Student: Which surface of the target does this antibody Fv cover? The target is a plasmid stabilization system family protein from the Rhizobium/Agrobacterium group.

Target sequence: MTRPLIIHPDAAGELNDLYDYIAERSGSDRAWSYVSAVKSFLADLCAYPERGSLRSGAVDGLRIIGFRRRLSIAFVAREGDVLVLGFFYAGRNIDAALLDQRANPTEGP

Starting design: VH: QVQLVESGGNVVQPGRSLRLSCTASGFNIFHKFMHWVRQAPDKGLEWVAIINGFLGVTFYADSVKGRFTISRDNSKDTLYLQMNSLRAEDTAVYYCAKGLYKGGSVHYMGVWGQGTTVTVSS VL: DIQMTQSPSTLSASVGDRVTITCRASQSIFGSVAWYQQKPGKAPKLLIYKASTLQSGVPSRFSGSGSGTEFTLTISGLQPDDFATYYCQQAYWPATFGQGTKVEIK

Here is the predicted structure of the unmutated complex.
Amino acid sequence: MTRPLIIHPDAAGELNDLYDYIAERSGSDRAWSYVSAVKSFLADLCAYPERGSLRSGAVDGLRIIGFRRRLSIAFVAREGDVLVLGFFYAGRNIDAALLDQRANPTEGP
Amino acid sequence: QVQLVESGGNVVQPGRSLRLSCTASGFNIFHKFMHWVRQAPDKGLEWVAIINGFLGVTFYADSVKGRFTISRDNSKDTLYLQMNSLRAEDTAVYYCAKGLYKGGSVHYMGVWGQGTTVTVSS
Amino acid sequence: DIQMTQSPSTLSASVGDRVTITCRASQSIFGSVAWYQQKPGKAPKLLIYKASTLQSGVPSRFSGSGSGTEFTLTISGLQPDDFATYYCQQAYWPATFGQGTKVEIK
């Protein structure tokens, strides 16, 4: 059974920024192709969400999975969904404090 | 020049539906974060909904979940808000706004339309 | 949801005054604050984002400060164009606004 994908709005902002970054350097066709492939990968992730590396820390069940060497995707597989918490491209450090904030909102999602 | 123009506001009875439109000029809305924000008479601002159509991201305030739908038509650079099961407390000026992605947030609103007025009364 | 509490609700001031408006968040929001100006019958206008960064085209007499839970908007040398209502907004999920501060002519 495939859990629905939820992308935290600010994580979606990071993916949008990645589109702009690639478009400026390599053109809009390549940016569109790359980000579309990320979206397809996320859809597949929802079918088999026990992938990637579990990370110990403040965010319970946090997993990091790589996409094409340059992108790290932070997510949690929850009982009812898969929540994407962040995108970290081209050697950006994974920000655990940011991910903790995104995983634990006061009233949801 | 970046500009947003809302339309579709009207006076309607409770339980009815309305569809608001927001036409963008000077930019393409396809991969931008777009918001609806409302303001009841003599009240403050209330965020209603956000969309990024390219990423398939939509979210709603709890007060409108299940009743309102945010959508867009990229060929017309137009944002929509479908409002069903309208209530008296939905009476407000409705603004569309373009998000600025800054500091890890999509919720800073840098460009606003002039608003369209919805009145729900019997 | 994160609540934003603004004070004062109404403020009377004269041209040239230094005006300070305070906004308090119900939990830490790590500097994720915007300030908006709204005149009657008009849409809000973004003044400041990230607590202290001035939006392009906004006069330098506007400044913002704060972190954690307490934030201020300061207007140094109030001008006639500055009589308006001001809103703070937290930029976390989901976005919420303070109730507004009306700045009136004394």
């Amino acid at each position: 059974m495939t859990r629905p994908l939820i992308i935290h709005p600010d994580a979606a902002g990071e993916l949008n920024d990645l589109y702009d970054y690639i478009a400026e350097r390599s053109g809009s066709d390549r940016a569109w192709s790359y980000v579309s492939a990320v979206k397809s990968f996320l859809a597949d992730l929802c079918a088999y969400p026990e992938r990637g590396s579990l990370r110990s820390g403040a965010v319970d069940g946090l997993r990091i999975i790589g996409f094409r060497r340059r992108l790290s995707i932070a997510f949690v597989a929850r009982e009812g969904d898969v929540l994407v918490l962040g995108f970290f491209y081209a050697g950006r450090n994974i920000d655990a404090a940011l991910l903790d904030q995104r995983a634990n909102p006061t009233e949801g999602p | 020049q970046v500009q947003l123009v809302e339309s579709g506001g009207n006076v309607v009875q409770p339980g009815r539906s309305l569809r608001l439109s927001c036409t963008a000029s000077g930019f393409n809305i396809f991969h931008k974060f777009m918001h609806w924000v409302r303001q009841a008479p003599d009240k403050g601002l209330e965020w209603v909904a956000i969309i990024n159509g390219f990423l398939g991201v939509t979210f709603y305030a709890d007060s409108v979940k299940g009743r309102f739908t945010i959508s867009r038509d990229n060929s017309k650079d137009t944002l929509y808000l479908q409002m069903n099961s309208l209530r008296a407390e939905d009476t407000a000026v409705y603004y569309c706004a373009k998000g600025l992605y800054k500091g890890g947030s999509v919720h800073y609103m840098g460009v606003w339309g002039q608003g369209t007025t919805v009145t729900v009364s019997s | 949801d994160i609540q934003m509490t603004q004070s004062p609700s109404t403020l009377s001031a004269s041209v040239g005054d230094r005006v300070t408006i305070t906004c308090r968040a119900s939990q830490s929001i790590f500097g994720s604050v915007a300030w908006y100006q709204q005149k009657p019958g008009k849409a809000p206008k973004l003044l400041i984002y990230k607590a202290s960064t001035l939006q392009s085209g906004v006069p330098s007499r506007f400044s913002g400060s704060g972190s954690g839970t307490e934030f201020t908007l300061t207007i140094s040398g109030l001008q006639p164009d500055d009589f308006a209502t001001y809103y703070c907004q937290q930029a976390y999920w989901p976005a919420t606004f303070g109730q507004g501060t009306k700045v009136e002519i004394k």

Tutor: Mainly the helical face from Pro9 to Tyr19, with neighboring Trp32, Val35 and Lys39, while the light chain also reaches the C-terminal region around Gln101. H: and L: mark the binder's heavy and light chains, each numbered sequentially; unprefixed residues are the target's. All structures and effects on binding here are computed from modelled interfaces, not measured.

Student: The first trial is H:Tyr101→Leu/L:Gln27→Gly/L:Tyr92→Trp. H:Tyr101 in CDR-H3 lies along Gly13, Glu14 and Asp17, L:Gln27 grazes Thr106, and L:Tyr92 in CDR-L3 meets Gln101. What happens?

Tutor: Predicted affinity falls. The complex cannot be modelled reliably, so no new contacts explain why. The starting sequence remains the working design.

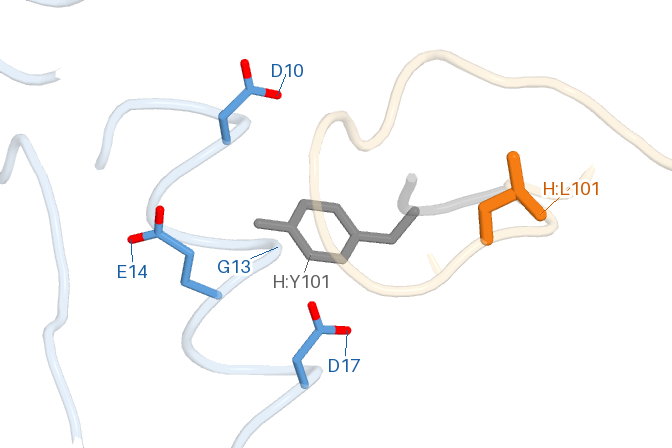
H:Tyr101→Leu near Gly13, Glu14 and Asp17, with the old side chain gray, the new one orange and target residues blue. The close-ups each come from a single predicted structure, whose polar contacts are dashed; only those that persist from model to model count as bonds in the text.

Student: What about H:Leu55→Val/H:Tyr101→Ser? H:Leu55 in CDR-H2 rests against Ala12 and Leu15, and H:Tyr101 covers the same helical stretch.

Tutor: Predicted affinity falls here too, again without a trustworthy structure. Both side chains shrink, which may leave the helix poorly covered. Neither is kept.

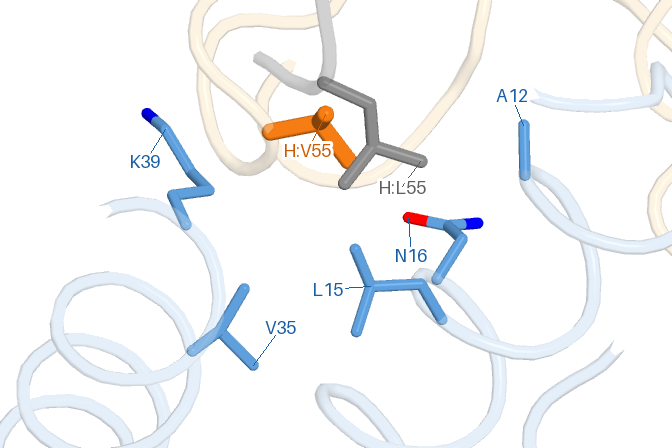
H:Leu55→Val near Ala12, Leu15 and Asn16.

Student: Next is H:Phe54→Met/L:Tyr92→Arg. H:Phe54 contacts Tyr19, Trp32 and Val35, with a backbone hydrogen bond to Lys39; L:Tyr92 leans on Gln101.

Tutor: Predicted affinity rises sharply, and this becomes the working design. H:Met54 keeps Tyr19, Trp32 and the Lys39 bond, trading Val35 for Asn16. L:Arg92 adds a hydrogen bond to Gln101's backbone, and H:Asn52 gains one to Asn16. Flexible methionine may settle between the aromatics better than a rigid ring, though either replacement could drive the gain.

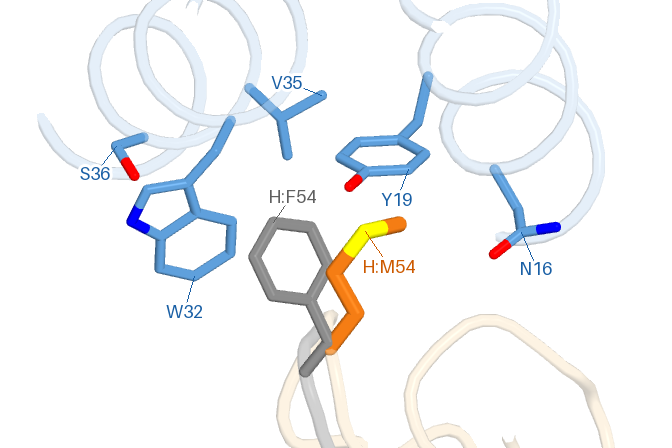
H:Phe54→Met among Asn16, Tyr19, Trp32 and Val35.

Student: And H:Gly56→Asp/L:Trp93→Phe? The glycine has no lasting target contact, while the tryptophan now touches Pro9.

Tutor: Predicted affinity rises, and both are carried forward. H:Asp56 forms a salt bridge with Lys39, L:Phe93 meets His8 as well as Pro9, and H:Phe59 regains an earlier contact with Ile6. Charge pairing and a better-fitting ring could both contribute.

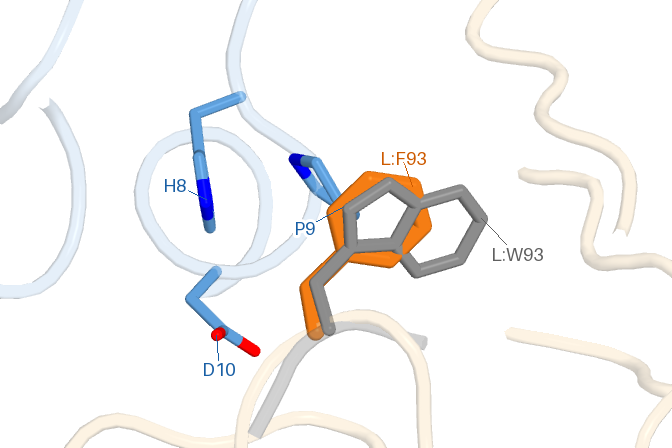
L:Trp93→Phe beside His8 and Pro9.

Student: Then H:Met54→Ile/H:Gly104→Ser. The methionine sits among Asn16, Tyr19 and Trp32, and the glycine's backbone hydrogen-bonds to Arg102.

Tutor: There is a large fall in predicted affinity, with no dependable model of the complex. Branched isoleucine might fit poorly, or CDR-H3 might need glycine's backbone freedom. The working design stands.

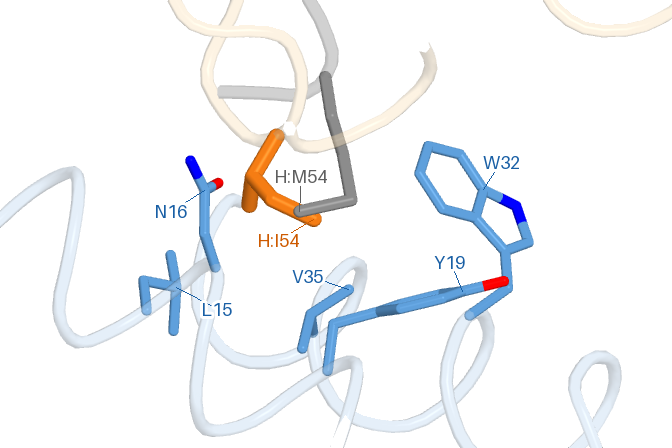
H:Met54→Ile near Asn16, Tyr19 and Trp32.

Student: How does H:His31→Asp/H:Phe33→Tyr fare in CDR-H1? The histidine touches Tyr19 and bonds to Asn16 through its backbone; the phenylalanine covers Ala12, Gly13 and Asn16.

Tutor: Predicted affinity falls steeply, so both are dropped. H:Asp31 keeps the backbone bond but loses Tyr19 and sits near Asp20, where like charges probably repel. H:Tyr33 hydrogen-bonds to Pro9's backbone but gives up Gly13 and Asn16. A new hydrogen bond need not repay lost packing.

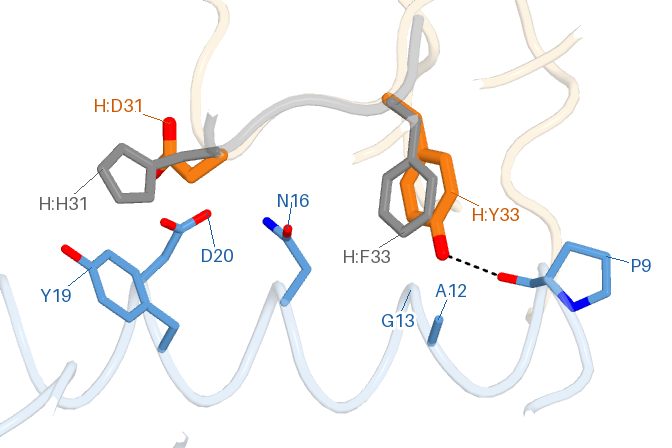
H:His31→Asp/H:Phe33→Tyr along Pro9, Ala12, Asn16, Tyr19 and Asp20.

Student: Consider H:Ile50→Leu/H:Leu55→Arg. H:Ile50 only brushes Pro9, and H:Leu55 now contacts Ala12, Leu15 and Asn16.

Tutor: Predicted affinity falls a long way, and the pair is discarded. H:Leu50 still just brushes Pro9, but H:Arg55 finds no stable partner, and the H:Asn52 bond to Asn16 disappears. A long, charged side chain probably suits this largely nonpolar patch poorly.

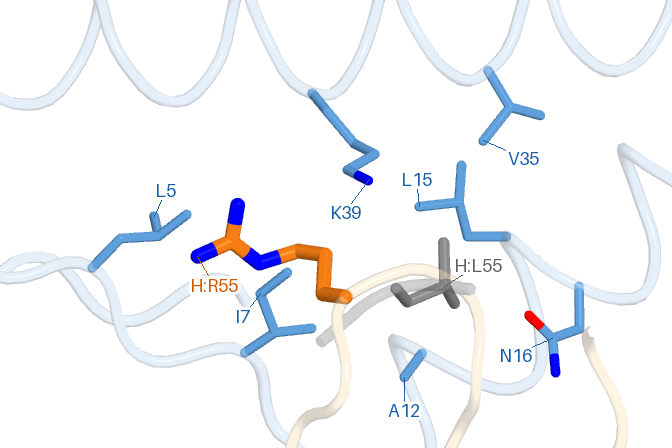
H:Leu55→Arg near Ala12, Leu15, Asn16 and Lys39.

Student: What of H:Phe33→Ser/H:Tyr101→Phe? H:Phe33 spans Ala12, Gly13 and Asn16, and H:Tyr101 now hydrogen-bonds to Glu14 besides lying on the helix.

Tutor: Predicted affinity is about unchanged, so the working design stays. H:Phe101 preserves the packing without the hydrogen bond, while H:Ser33 merely grazes Asn16. H:His31 and H:Lys32 gain a hydrogen bond and a salt bridge, respectively, to Asp20, which may offset the losses.

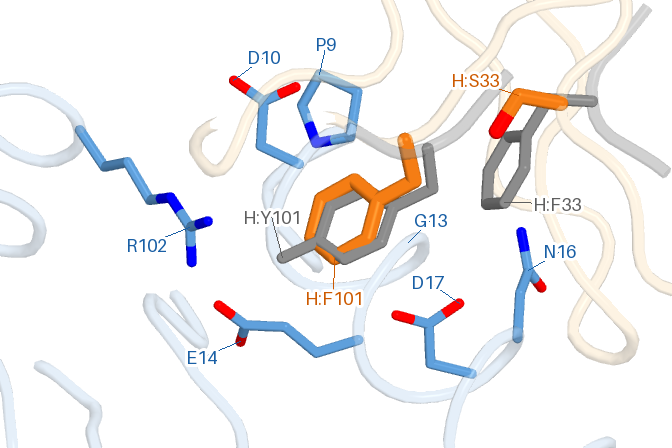
H:Phe33→Ser/H:Tyr101→Phe near Gly13, Glu14, Asn16 and Asp17.

Student: And H:Tyr101→Ile/L:Phe30→Val/L:Arg92→Val? H:Tyr101 has those same contacts. Both light-chain residues touch Gln101, with the arginine bonded to its backbone.

Tutor: Predicted affinity holds roughly level, and nothing is adopted. H:Ile101 contacts Gly13, Asn16 and Asp17. Both valines touch Gln101, and L:Val30 makes a backbone hydrogen bond to it. In this combination, neither the ring at H:101 nor the charge at L:92 seems essential.

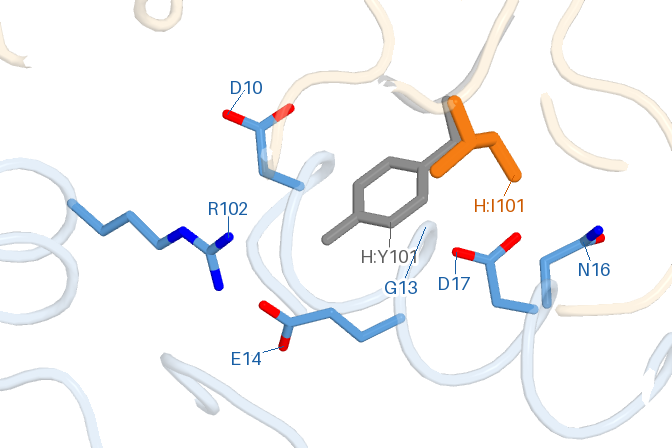
H:Tyr101→Ile near Gly13, Asn16 and Asp17.

Student: Next comes H:Val106→Pro/L:Arg92→Tyr. H:Val106 touches Pro9 and makes a backbone hydrogen bond to Asp10; L:Arg92 engages Gln101.

Tutor: A large fall in predicted affinity rules this pair out. H:Pro106 retains Pro9 but loses the Asp10 bond, as expected for a residue lacking a backbone NH. L:Tyr92 shifts to Leu98, and H:Tyr101 loses Gly13 and its Glu14 bond. Any of these losses may matter.

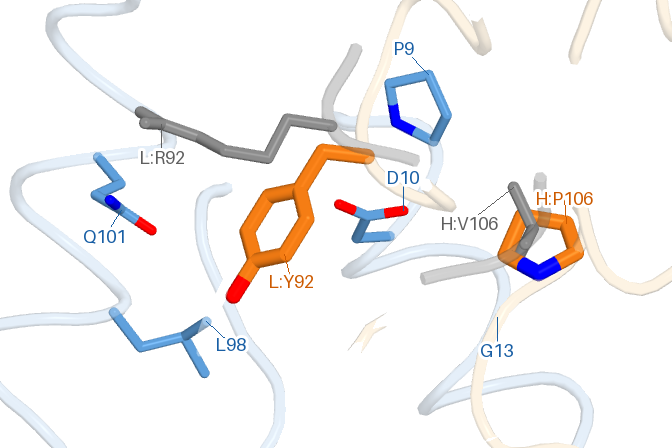
H:Val106→Pro/L:Arg92→Tyr with Pro9, Asp10, Leu98 and Gln101.

Student: What does H:His107→Tyr/L:Phe30→Gln do? The histidine hardly reaches Asp10, and the phenylalanine in CDR-L1 rests on Gln101.

Tutor: It leaves predicted affinity much the same, and is not kept. H:Tyr107 picks up Pro9, while L:Gln30 loses contact and L:Arg92 loses its bond to Gln101's backbone. Gains and losses may cancel.

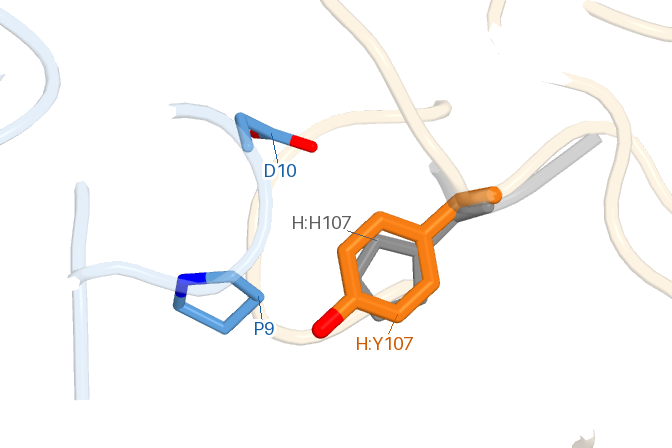
H:His107→Tyr beside Pro9 and Asp10.

Student: Now H:Asn52→Gly/H:Asp56→Tyr/H:Phe59→Leu, all in CDR-H2. H:Asn52 bonds to Asn16, H:Asp56 pairs with Lys39, and H:Phe59 covers Ile6, Ile7 and Pro9.

Tutor: Predicted affinity falls heavily, leaving the working design in place. H:Gly52 and H:Tyr56 make no consistent contact, and H:Leu59 reaches only Pro9. Losing the hydrogen bond, salt bridge and strand coverage together is a likely cause, though their shares are unknown.

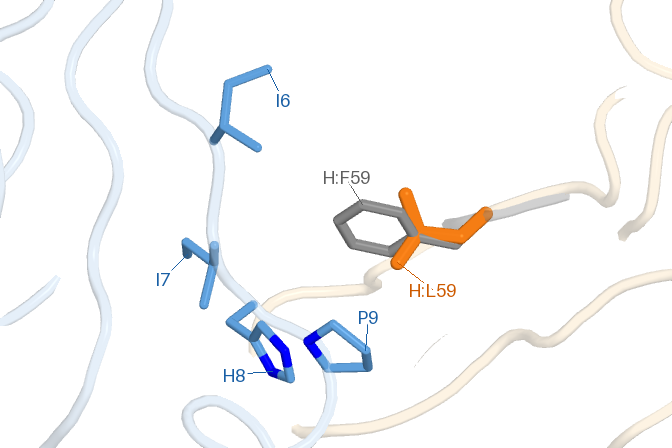
H:Phe59→Leu near Ile6, Ile7 and Pro9.

Student: How about H:Tyr101→Asp/H:Val106→Tyr? The tyrosine lies over Gly13, Glu14 and Asp17, and the valine holds Pro9 and Asp10.

Tutor: Again predicted affinity falls sharply, and neither is retained. H:Asp101 disengages, plausibly repelled by Glu14 and Asp17. H:Tyr106 moves onto Gly13 and Asp17, hydrogen-bonding to the latter, but abandons Pro9 and Asp10. H:Gly104 also loses Arg102, suggesting a displaced loop.

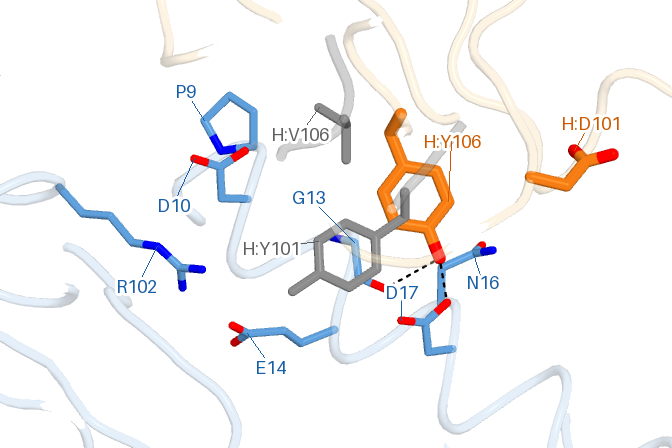
H:Tyr101→Asp/H:Val106→Tyr near Pro9, Asp10, Gly13, Glu14 and Asp17.

Student: And H:Ser105→Tyr/L:Pro94→Phe? The serine skims Asp10, and the proline skims Thr106.

Tutor: The fall in predicted affinity is large, so these are set aside. H:Tyr105 still only skims Asp10, and L:Phe94 reaches Pro9. Elsewhere, contacts with Asn16, Ile6 and Glu14 are lost while others form. The contacts give no clear explanation, though added bulk or losing proline's rigidity might distort the loops.

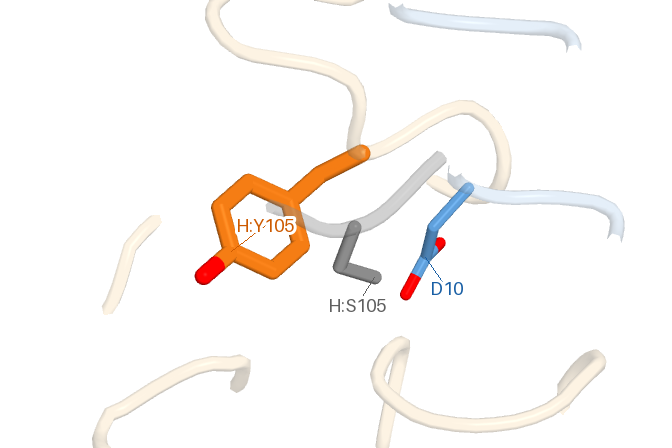
H:Ser105→Tyr beside Asp10.

Student: Then H:Met34→Ile/H:Gly103→Asp/L:Phe30→Ser. Neither heavy-chain residue steadily touches the target, and L:Phe30 contacts Gln101.

Tutor: Predicted affinity rises, and all three enter the working design. None of the new residues makes a lasting target contact. H:Val57 gains Ile7 and L:Gln3 gains Pro109, while L:Arg92 now bonds to Gln101 without using that residue's backbone. The benefit may be indirect, through loop shape; the contacts do not settle it.

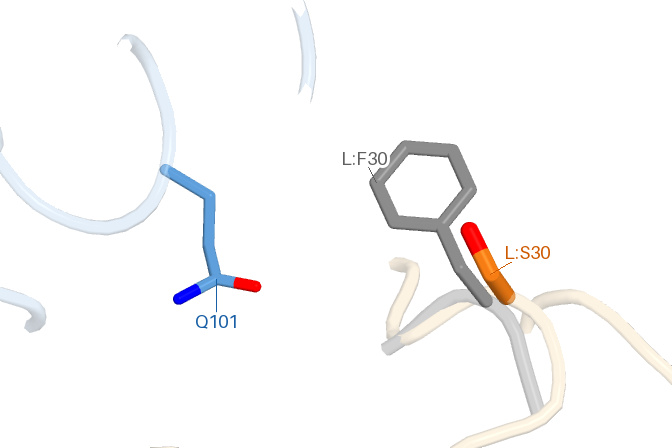
L:Phe30→Ser near Gln101.

Student: What about H:Leu55→Asn/H:Gly104→Ile/L:Arg92→Tyr? The leucine contacts Ala12, Leu15 and Asn16, the glycine's backbone bonds to Arg102, and the arginine bonds to Gln101.

Tutor: Predicted affinity falls greatly, and no reliable arrangement emerges, so nothing carries over. A polar group on the nonpolar patch, a crowded CDR-H3 or the lost arginine could each be responsible.

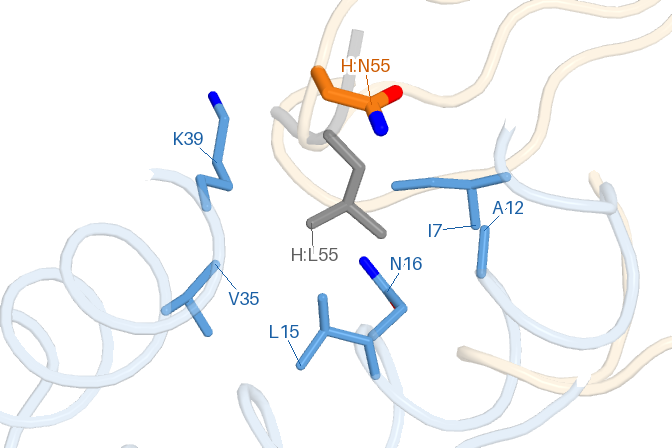
H:Leu55→Asn, laid onto the earlier design's pose, near Ala12, Leu15 and Asn16.

Student: And H:Met54→Phe/L:Phe93→Trp, restoring the starting residues? H:Met54 contacts Asn16, Tyr19 and Trp32, and L:Phe93 contacts His8 and Pro9.

Tutor: Predicted affinity falls by a wide margin, so the working design is retained. H:Phe54 exchanges Asn16 for Val35 while keeping its backbone bond to Lys39, and L:Trp93 loses His8. This supports the methionine and phenylalanine as a pair, without separating their effects.

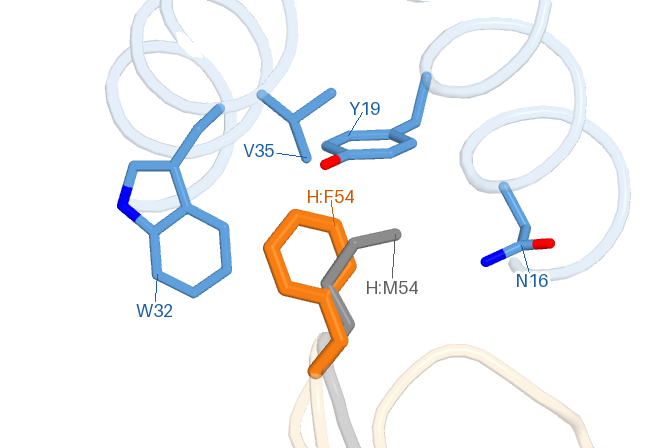
H:Met54→Phe among Asn16, Tyr19, Trp32 and Val35.

Student: Which design is best overall?

Tutor: The one carrying H:Met34→Ile/H:Phe54→Met/H:Gly56→Asp/H:Gly103→Asp/L:Phe30→Ser/L:Tyr92→Arg/L:Trp93→Phe. Its predicted affinity is far above the start's, and its interface is modelled with confidence.

Final design: VH: QVQLVESGGNVVQPGRSLRLSCTASGFNIFHKFIHWVRQAPDKGLEWVAIINGMLDVTFYADSVKGRFTISRDNSKDTLYLQMNSLRAEDTAVYYCAKGLYKDGSVHYMGVWGQGTTVTVSS VL: DIQMTQSPSTLSASVGDRVTITCRASQSISGSVAWYQQKPGKAPKLLIYKASTLQSGVPSRFSGSGSGTEFTLTISGLQPDDFATYYCQQARFPATFGQGTKVEIK

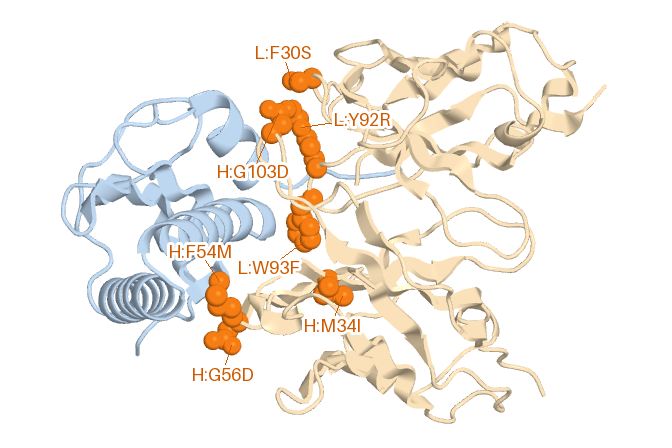
The whole final complex, with the target pale blue, the binder pale orange and side chains that differ from the start as orange spheres.

Student: So what does this target want from a binder?

Tutor: Every trial combines replacements, so individual preferences are inferences. In CDR-H2, the predictions favor flexible methionine at H:54 against Tyr19 and Trp32, leucine at H:55 on Ala12 and Leu15, aspartate at H:56 facing Lys39, and phenylalanine at H:59 over Ile6, Ile7 and Pro9, with H:Asn52 left in place.

Along the helix, they favor a sizeable uncharged residue at H:101, where tyrosine, phenylalanine and isoleucine appear in level-performing designs, although the leucine variant fares worse. H:Gly104 and H:Val106 supply backbone bonds to Arg102 and Asp10, and H:Lys32 complements Asp20. In the light chain, they favor phenylalanine at L:93 against His8 and Pro9, and arginine at L:92 by Gln101, with valine apparently tolerated.

They disfavor acidic residues at H:31 and H:101 near the helix's own carboxylates, polar or charged residues at H:55, proline at H:106, and extra bulk from H:104 to H:106.